# Fitting a nanobody to thymidylate kinase

One helix glutamate on thymidylate kinase from Candidatus Aerophobetes touched five residues of the starting nanobody.

Target: MLFISFEGIDKSGKTTQTSLLAQYLKERGHRVLKTSEPGGTKLGIKAKEILLGPSHPKMSKISELLLYLADRAEHVEKIIKPALAQGKIVISDRFADATLAYQGYGRELKMEWIEELNRIVTQDILPDITFLLDINPSLARQRGEKKDRMEQEGQSFHQRVRQGYLELAKSHPERIKIVPGEEPPQSIHLTIREILSPYLASGEQKKNSPEKARLKRASIEGSEDVI

Starting binder: QVQLVESGGALVQPGGSLRLSCAASGFTISNAILRWYRQAPGKEREWVAGMYPSLGETSYEDSVKGRFTISRDDARNTVYLQMNSLKPEDTAVYYCNVYLRRNYWGQGTQVTVSS

Modelled complex:
């Protein structure tokens, strides 16, 4: 079992890369769950509609934070944790780092609030590895129209989010791997497979069992790694 | 302390060849992901070639396939880019990139293809 997350600003290629990785792992005989946040559960779909839809354009920052966290709490309990316990590889398009990047750095909410609430809602479960698809916000804007409330934020917001992701990667280099997102999709996929290769061998040795993975992540979370 | 020092950039005529070198210190390159990027004037930096040792694969941007070859010399701890059949559109600053837990970048070397 292995928990993988993908992070990055909108239009960074996460959907393409999660699909390529899921297919590759399935072809190698792994049981794979591909999922995403927000919207990974029935409750989460409702939260996603409120969060990203046009109905609440002036949503308060705290309301936004709490809705993302509610989505995550349900997603962890009902989807991620059971799949990991069944020995599946879980690939999540966004997870706890997204809230630190978007609500912490982007909305400038207090990081310590988000860190503590993330521990509660994730039940101390973290990805074993996180791929940050890093791309210039200018290039990301050229890839498509802004369709949801978060995508419609200004350039300075998205620049803060990108910088926030880079700071998180600097603080957690053993877990968060920066992948330059400006390469062709197949080249990015090969980089991801190369980086992931040692984790597949480790996962086969029960080193990454749900209990061991939880204890390993708790140990890493307790370190005093600061930016 | 990881350091990457590129060399070999020069002025060369169309159709010519050039070999870029990237000497690495502070780690052993044999297990790192090795890449070359380039940035032409007024353009964004683009990926050119990559070497993926655990997978045993190399990969190239379409416009350089068959003309450029990425390689390494483990004894010298050096990455190379052999560039053949150079064209004016290959004019750029070329950057060595190494992934080893994080990305490391060299300072770049200028390649100019002009008659």
């Amino acid at each position: 079992m292995l928990f993988i997350s993908f992070e990055g600003i909108d239009k960074s290629g996460k959907t393409t890369q999660t699909s390529l990785l899921a297919q590759y792992l399935k072809e190698r005989g792994h049981r794979v769950l591909k999922t995403s946040e927000p919207g990974g559960t029935k409750l989460g779909i409702k939260a996603k509609e409120i969060l990203l839809g046009p109905s609440h354009p002036k949503m308060s920052k705290i309301s936004e934070l709490l809705l993302y966290l509610a989505d995550r709490a349900e997603h962890v309990e009902k989807i991620i944790k059971p799949a990991l316990a069944q020995g599946k590889i879980v690939i999540s398009d966004r997870f706890a780092d997204a809230t630190l990047a978007y609500q912490g750095y982007g909305r400038e909410l207090k990081m310590e609030w988000i860190e503590e609430l993330n521990r509660i809602v994730t039940q101390d479960i973290l990805p074993d590895i996180t791929f940050l698809l890093d791309i210039n916000p200018s290039l990301a804007r050229q890839r498509g129209e802004k369709k949801d409330r978060m995508e419609q934020e200004g350039q300075s917001f998205h620049q803060r989010v990108r910088q926030g992701y880079l700071e998180l990667a600097k603080s957690h280099p053993e877990r968060i791997k920066i992948v330059p997102g400006e390469e062709p999709p197949q080249s990015i996929h090969l980089t991801i497979r190369e980086i992931l290769s040692p984790y597949l061998a480790s996962g086969e040795q029960k080193k990454n069992s749900p209990e061991k993975a939880r204890l390993k992540r708790a140990s890493i979370e307790g370190s005093e790694d600061v930016i | 302390q990881v350091q990457l020092v590129e060399s070999g950039g020069a002025l060369v005529q169309p159709g010519g060849s050039l070999r870029l070198s990237c000497a690495a210190s502070g780690f052993t390159i044999s297990n790192a992901i090795l890449r070359w990027y380039r940035q032409a004037p007024g353009k964004e930096r683009e990926w050119v070639a990559g070497m993926y040792p655990s997978l045993g694969e190399t990969s190239y941007e379409d416009s350089v396939k068959g003309r450029f070859t990425i390689s390494r010399d483990d004894a010298r701890n050096t990455v190379y880019l052999q560039m053949n059949s150079l064209k004016p559109e290959d004019t750029a600053v070329y950057y060595c990139n190494v992934y080893l837990r994080r990305n490391y970048w060299g300072q770049g070397t200028q390649v100019t293809v002009s008659s």

That glutamate, Glu194, met the binder's CDR1 and CDR2, while the target's Glu183 met Arg35 and the framework. Numbering is sequential along each chain, so residues above 115 are the target's. Every structure and binding effect here came from computation rather than experiment.

## 1. Ser54Arg

Scoring placed Ser54Arg above the starting design. This CDR2 position gave up a side-chain hydrogen bond to Glu194 but kept the backbone one. Arginine's long chain lay against Glu194 and Pro198, probably covering more of the helix. This variant became the incumbent.

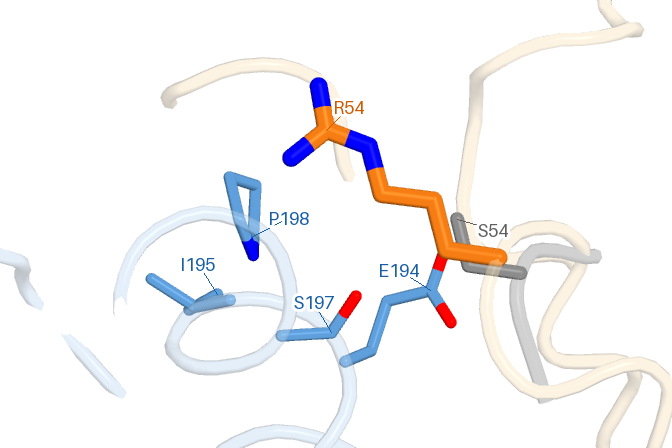
Ser54Arg near Glu194 and Pro198, with the old side chain gray, the new one orange and target residues blue. Dashes in these pictures mark polar contacts in a single prediction; the text counts only contacts that most of the models share.

## 2. Asn103His

Taking on Asn103His in CDR3 improved predicted binding. Asparagine had only grazed Pro180, whereas histidine rested against it and hydrogen-bonded to the Ile178 backbone. A polar ring can do both jobs, which apparently outweighed losing the binder's Glu57 salt bridge to Arg193. The swap stayed.

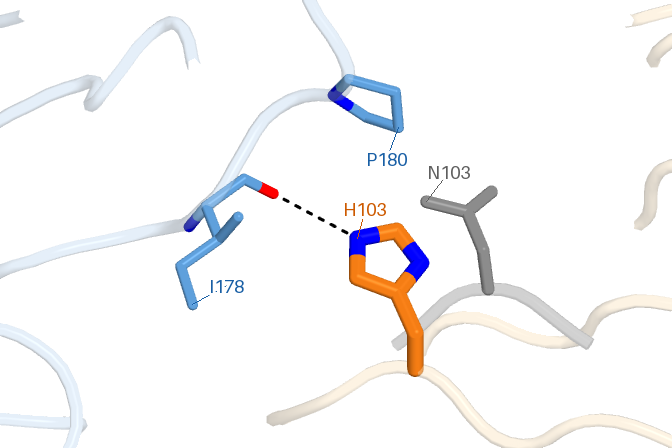
Asn103His beside the target's Ile178 and Pro180.

## 3. Pro53Gly and Arg54Thr

What Pro53Gly and Arg54Thr did, basically, was cut predicted binding sharply. Both original CDR2 residues had touched Glu194, and the variant could not be docked reliably. Glycine may have loosened the loop, and threonine lacks arginine's reach, but neither swap was tested alone. Both were dropped.

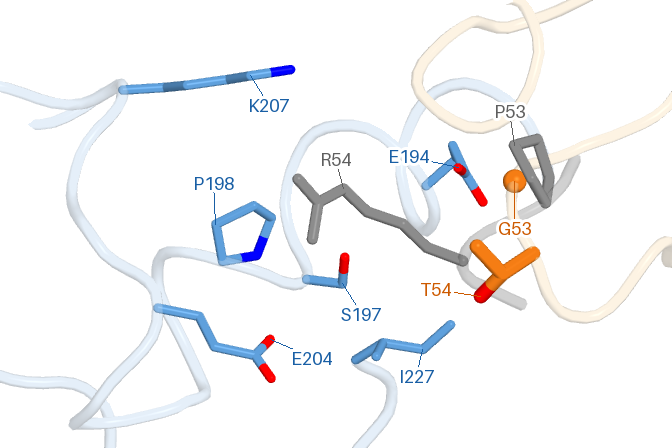
Pro53Gly and Arg54Thr laid onto the earlier pose, near Glu194, Ser197 and Pro198.

## 4. Ile33Ser and His103Tyr

Carrying Ile33Ser and His103Tyr, the binder was predicted to bind far worse than the incumbent. In CDR1, serine traded isoleucine's contacts with Thr191, Glu194 and Ile195 for a hydrogen bond to Glu194. The pose shifted, and Tyr103 bonded to Ser187 and Thr191 instead of Ile178. The new bonds seemingly could not repay the lost packing, and the pair was discarded.

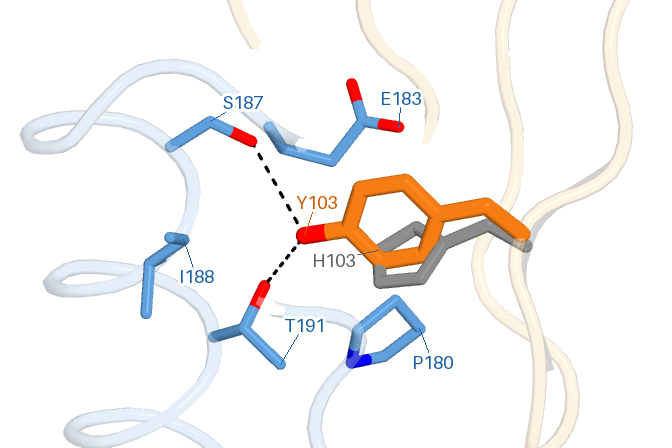
His103Tyr near Pro180, Ser187 and Thr191, with the old binder laid onto the new pose.

## 5. Glu57Gln

Scoring put Glu57Gln far below the incumbent, and no trustworthy pose emerged. The swap removed a negative charge from CDR2, but Glu57 had merely brushed Leu190, so its contacts did not explain the drop. Glutamate stayed.

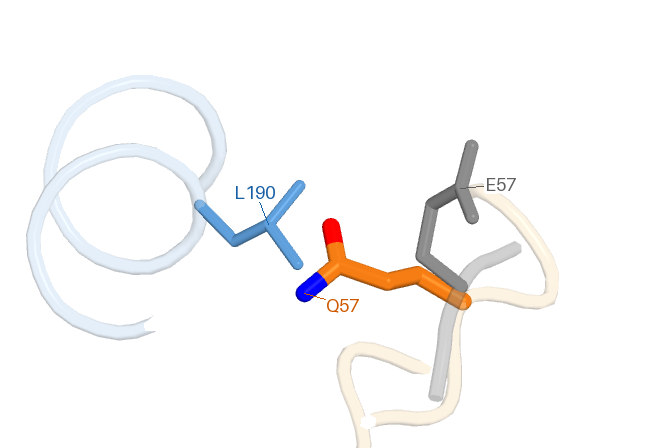
Glu57Gln laid onto the earlier pose beside Leu190.

## 6. Tyr99Phe

With Tyr99Phe, the result was a gain in modelled binding. Without its hydroxyl, this CDR3 ring moved from Ile195 to the strand residue Ile178 as the pose shifted, and His103 lost its backbone bond. The ring may have fitted better against that nonpolar neighbor. This became the incumbent.

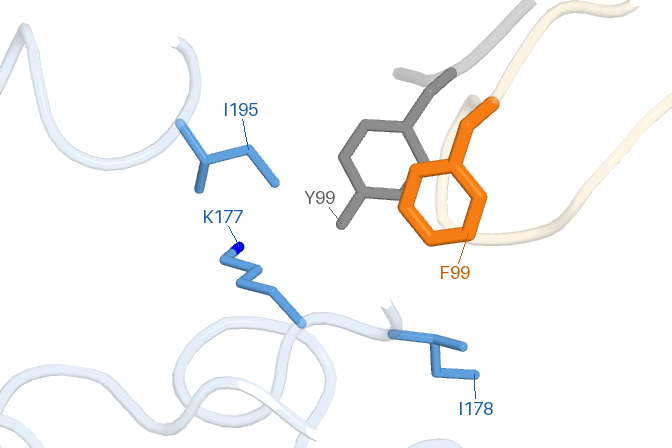
Tyr99Phe with the target's Lys177, Ile178 and Ile195.

## 7. Leu100Asp

Leu100Asp reduced predicted binding and was rejected. Neither side chain at this CDR3 position touched the target consistently. The pose shifted, Phe99 left Ile178 for Ile195, and His103 regained its bond, so the added charge presumably acted indirectly.

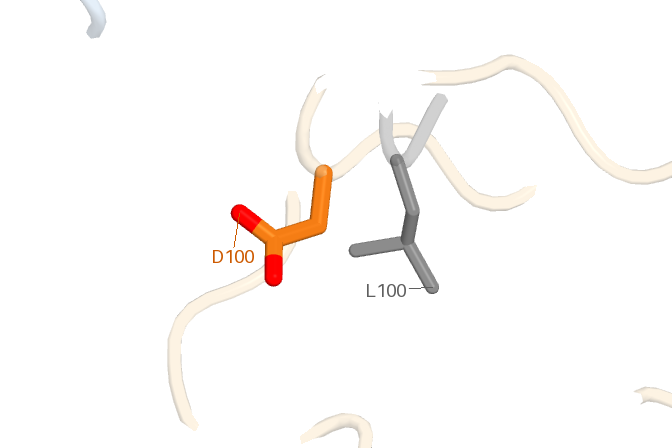
Leu100Asp, with no target residue close enough to draw.

## 8. Arg101Leu

Carrying Arg101Leu, the binder was expected to bind about like the incumbent. Leucine kept this CDR3 position's contact with Pro173 and added Glu174, while Phe99 slid from Ile178 to Lys177 in a shifted pose. The charge seemed dispensable here, but arginine was retained.

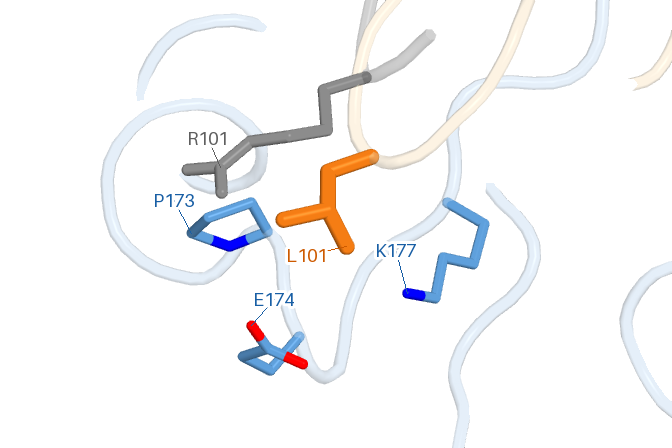
Arg101Leu near Pro173, Glu174 and Lys177.

## 9. Leu55Val and Arg101Tyr

Leu55Val with Arg101Tyr scored far below the incumbent. The shorter valine in CDR2 kept Arg193 and the backbone bond to Glu194, but lost its packing against Leu190 and Glu194. Tyr101 left Pro173 for Val226 as the pose moved. Either change could have been responsible, and neither was kept.

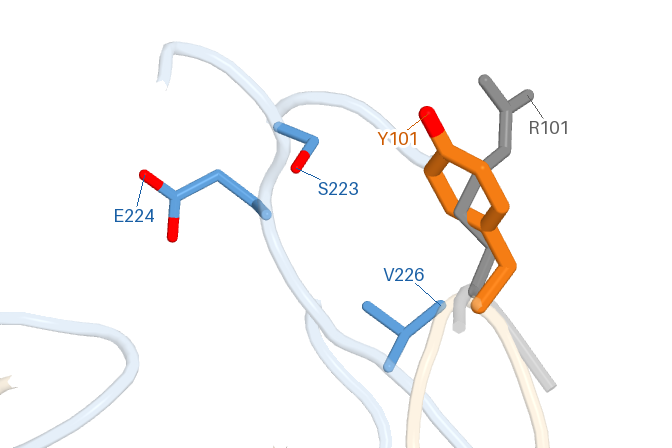
Arg101Tyr near Ser223, Glu224 and Val226, with the old binder laid onto the new pose.

## 10. Tyr52Phe

Adopting Tyr52Phe in CDR2 meant a loss of predicted binding. The ring still lay across Leu190, Thr191 and Glu194, but the hydrogen bond to Ser187 vanished with the hydroxyl. That was the likely cost, although CDR3 contacts also changed. Tyrosine stayed.

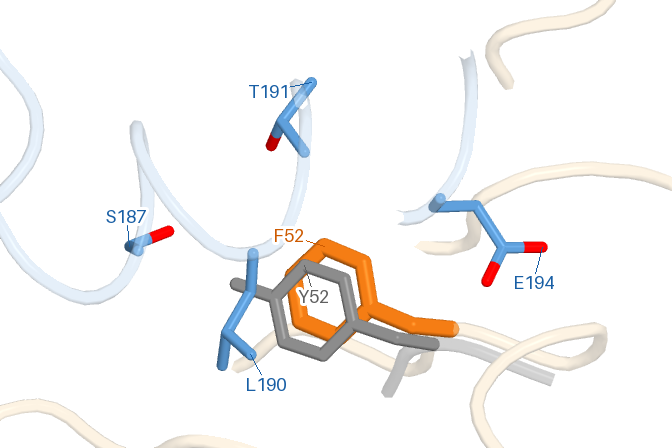
Tyr52Phe against Ser187, Leu190, Thr191 and Glu194.

## 11. Tyr52Asn

What Tyr52Asn did was lower predicted binding drastically, leaving no dependable pose. Asparagine can hydrogen-bond, but it is short and has no ring to cover the helix. Set beside phenylalanine's milder loss, this suggested that the ring mattered more than the hydroxyl. The incumbent stood.

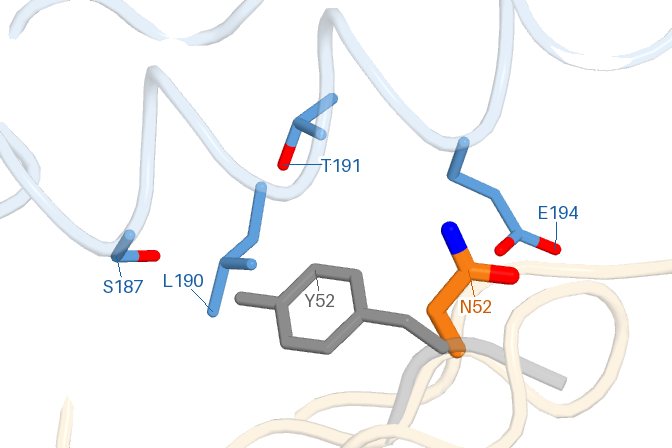
Tyr52Asn laid onto the earlier pose near Ser187, Leu190, Thr191 and Glu194.

## 12. Ile33Leu

Carrying Ile33Leu, the binder roughly matched the incumbent's computed binding. Leucine, equally large and nonpolar, touched the same Thr191 and Glu194. New contacts elsewhere, including a bond from the binder's Tyr37 to Glu182, brought no clear benefit, so isoleucine remained.

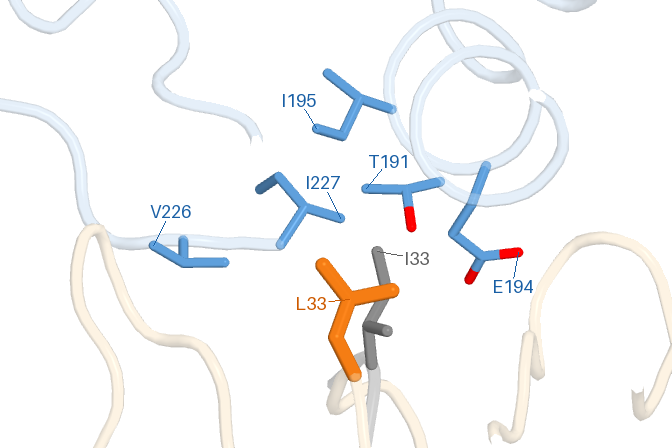
Ile33Leu near Thr191, Glu194 and Ile195.

## 13. Ala32Leu and Phe99Tyr

Scoring placed Ala32Leu with Phe99Tyr above the incumbent, and both were kept. The restored tyrosine held on to Ile178, bonded to its backbone and reached Lys177. Position 32 in CDR1 had no lasting target contact either way, though neighboring Ile33 gained Ile195.

Tyrosine had earlier lost to phenylalanine, and this design differed from variant 2 only by Leu32. Leucine therefore seemed to help indirectly, perhaps by positioning the loops so that the hydroxyl found a partner.

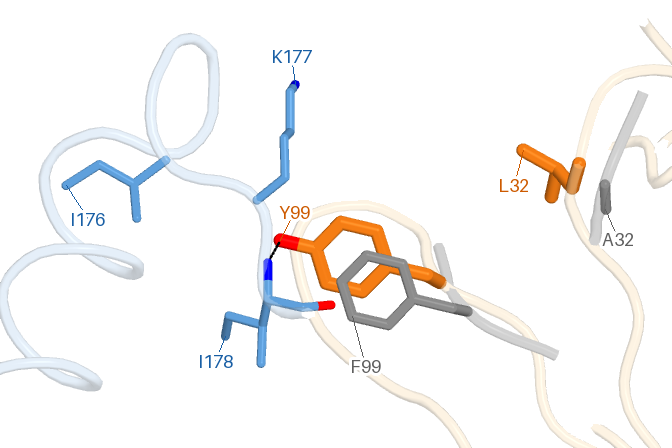
Phe99Tyr and Ala32Leu, with the target's Ile176, Lys177 and Ile178.

## 14. Arg54Tyr and His103Trp

Taking on Arg54Tyr and His103Trp brought a large loss of predicted binding. Tyr54 kept arginine's contacts with Glu194, Ser197 and Pro198. The bulky Trp103 still touched Pro180 but lost Ile178 and its backbone bond, and the pose shifted. That made tryptophan the likelier culprit, though it was never isolated. Both were rejected.

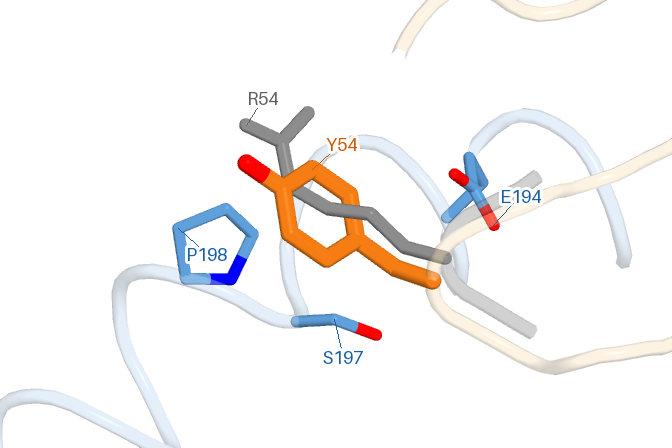
Arg54Tyr beside Glu194, Ser197 and Pro198.

## 15. Arg35Leu

Arg35Leu weakened modelled binding severely. This CDR1 arginine had formed a salt bridge with Glu183, hydrogen-bonded to Thr191 and leaned on Pro180. Leucine, shorter and uncharged, kept none of these, and the binder shifted, probably for want of that anchor. Arginine stayed.

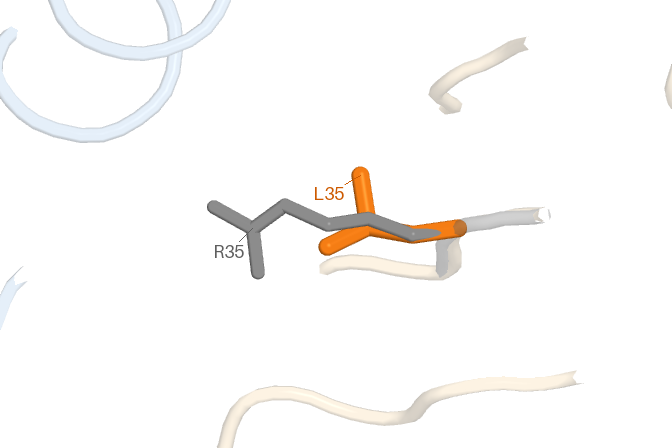
Arg35Leu, with the old binder laid onto the new pose and no target residue close enough to draw.

## What the predictions favored

Variant 13 was the overall best, carrying Ala32Leu, Ser54Arg and Asn103His. It had a confidently modelled interface and was predicted to bind far better than the start.

Final binder: QVQLVESGGALVQPGGSLRLSCAASGFTISNLILRWYRQAPGKEREWVAGMYPRLGETSYEDSVKGRFTISRDDARNTVYLQMNSLKPEDTAVYYCNVYLRRHYWGQGTQVTVSS

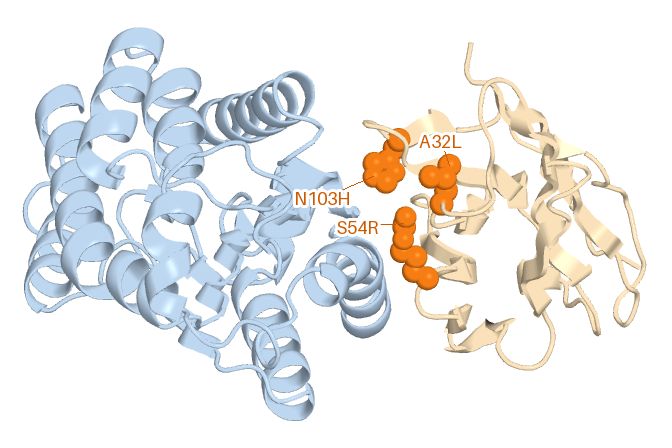
The final complex, with the target pale blue, the binder pale orange and side chains changed from the start as orange spheres.

Around the target's Glu183, the predictions favored a long, positive side chain at binder position 35, flanked by the untested framework aromatics Tyr37 and Trp47. Along the helix, they favored a hydroxyl-bearing ring at 52, arginine's reach at 54 and isoleucine or leucine at 33. At the Ile178 strand, they preferred histidine at 103 and an aromatic at 99, with tyrosine best in the design carrying Leu32.

The changes to avoid were removing the charge at 35 or 57, losing the ring at 52 and putting aspartate at 100. Smaller residues at 33, 53 or 55 and larger rings at 103 also looked unfavorable, though only in paired swaps.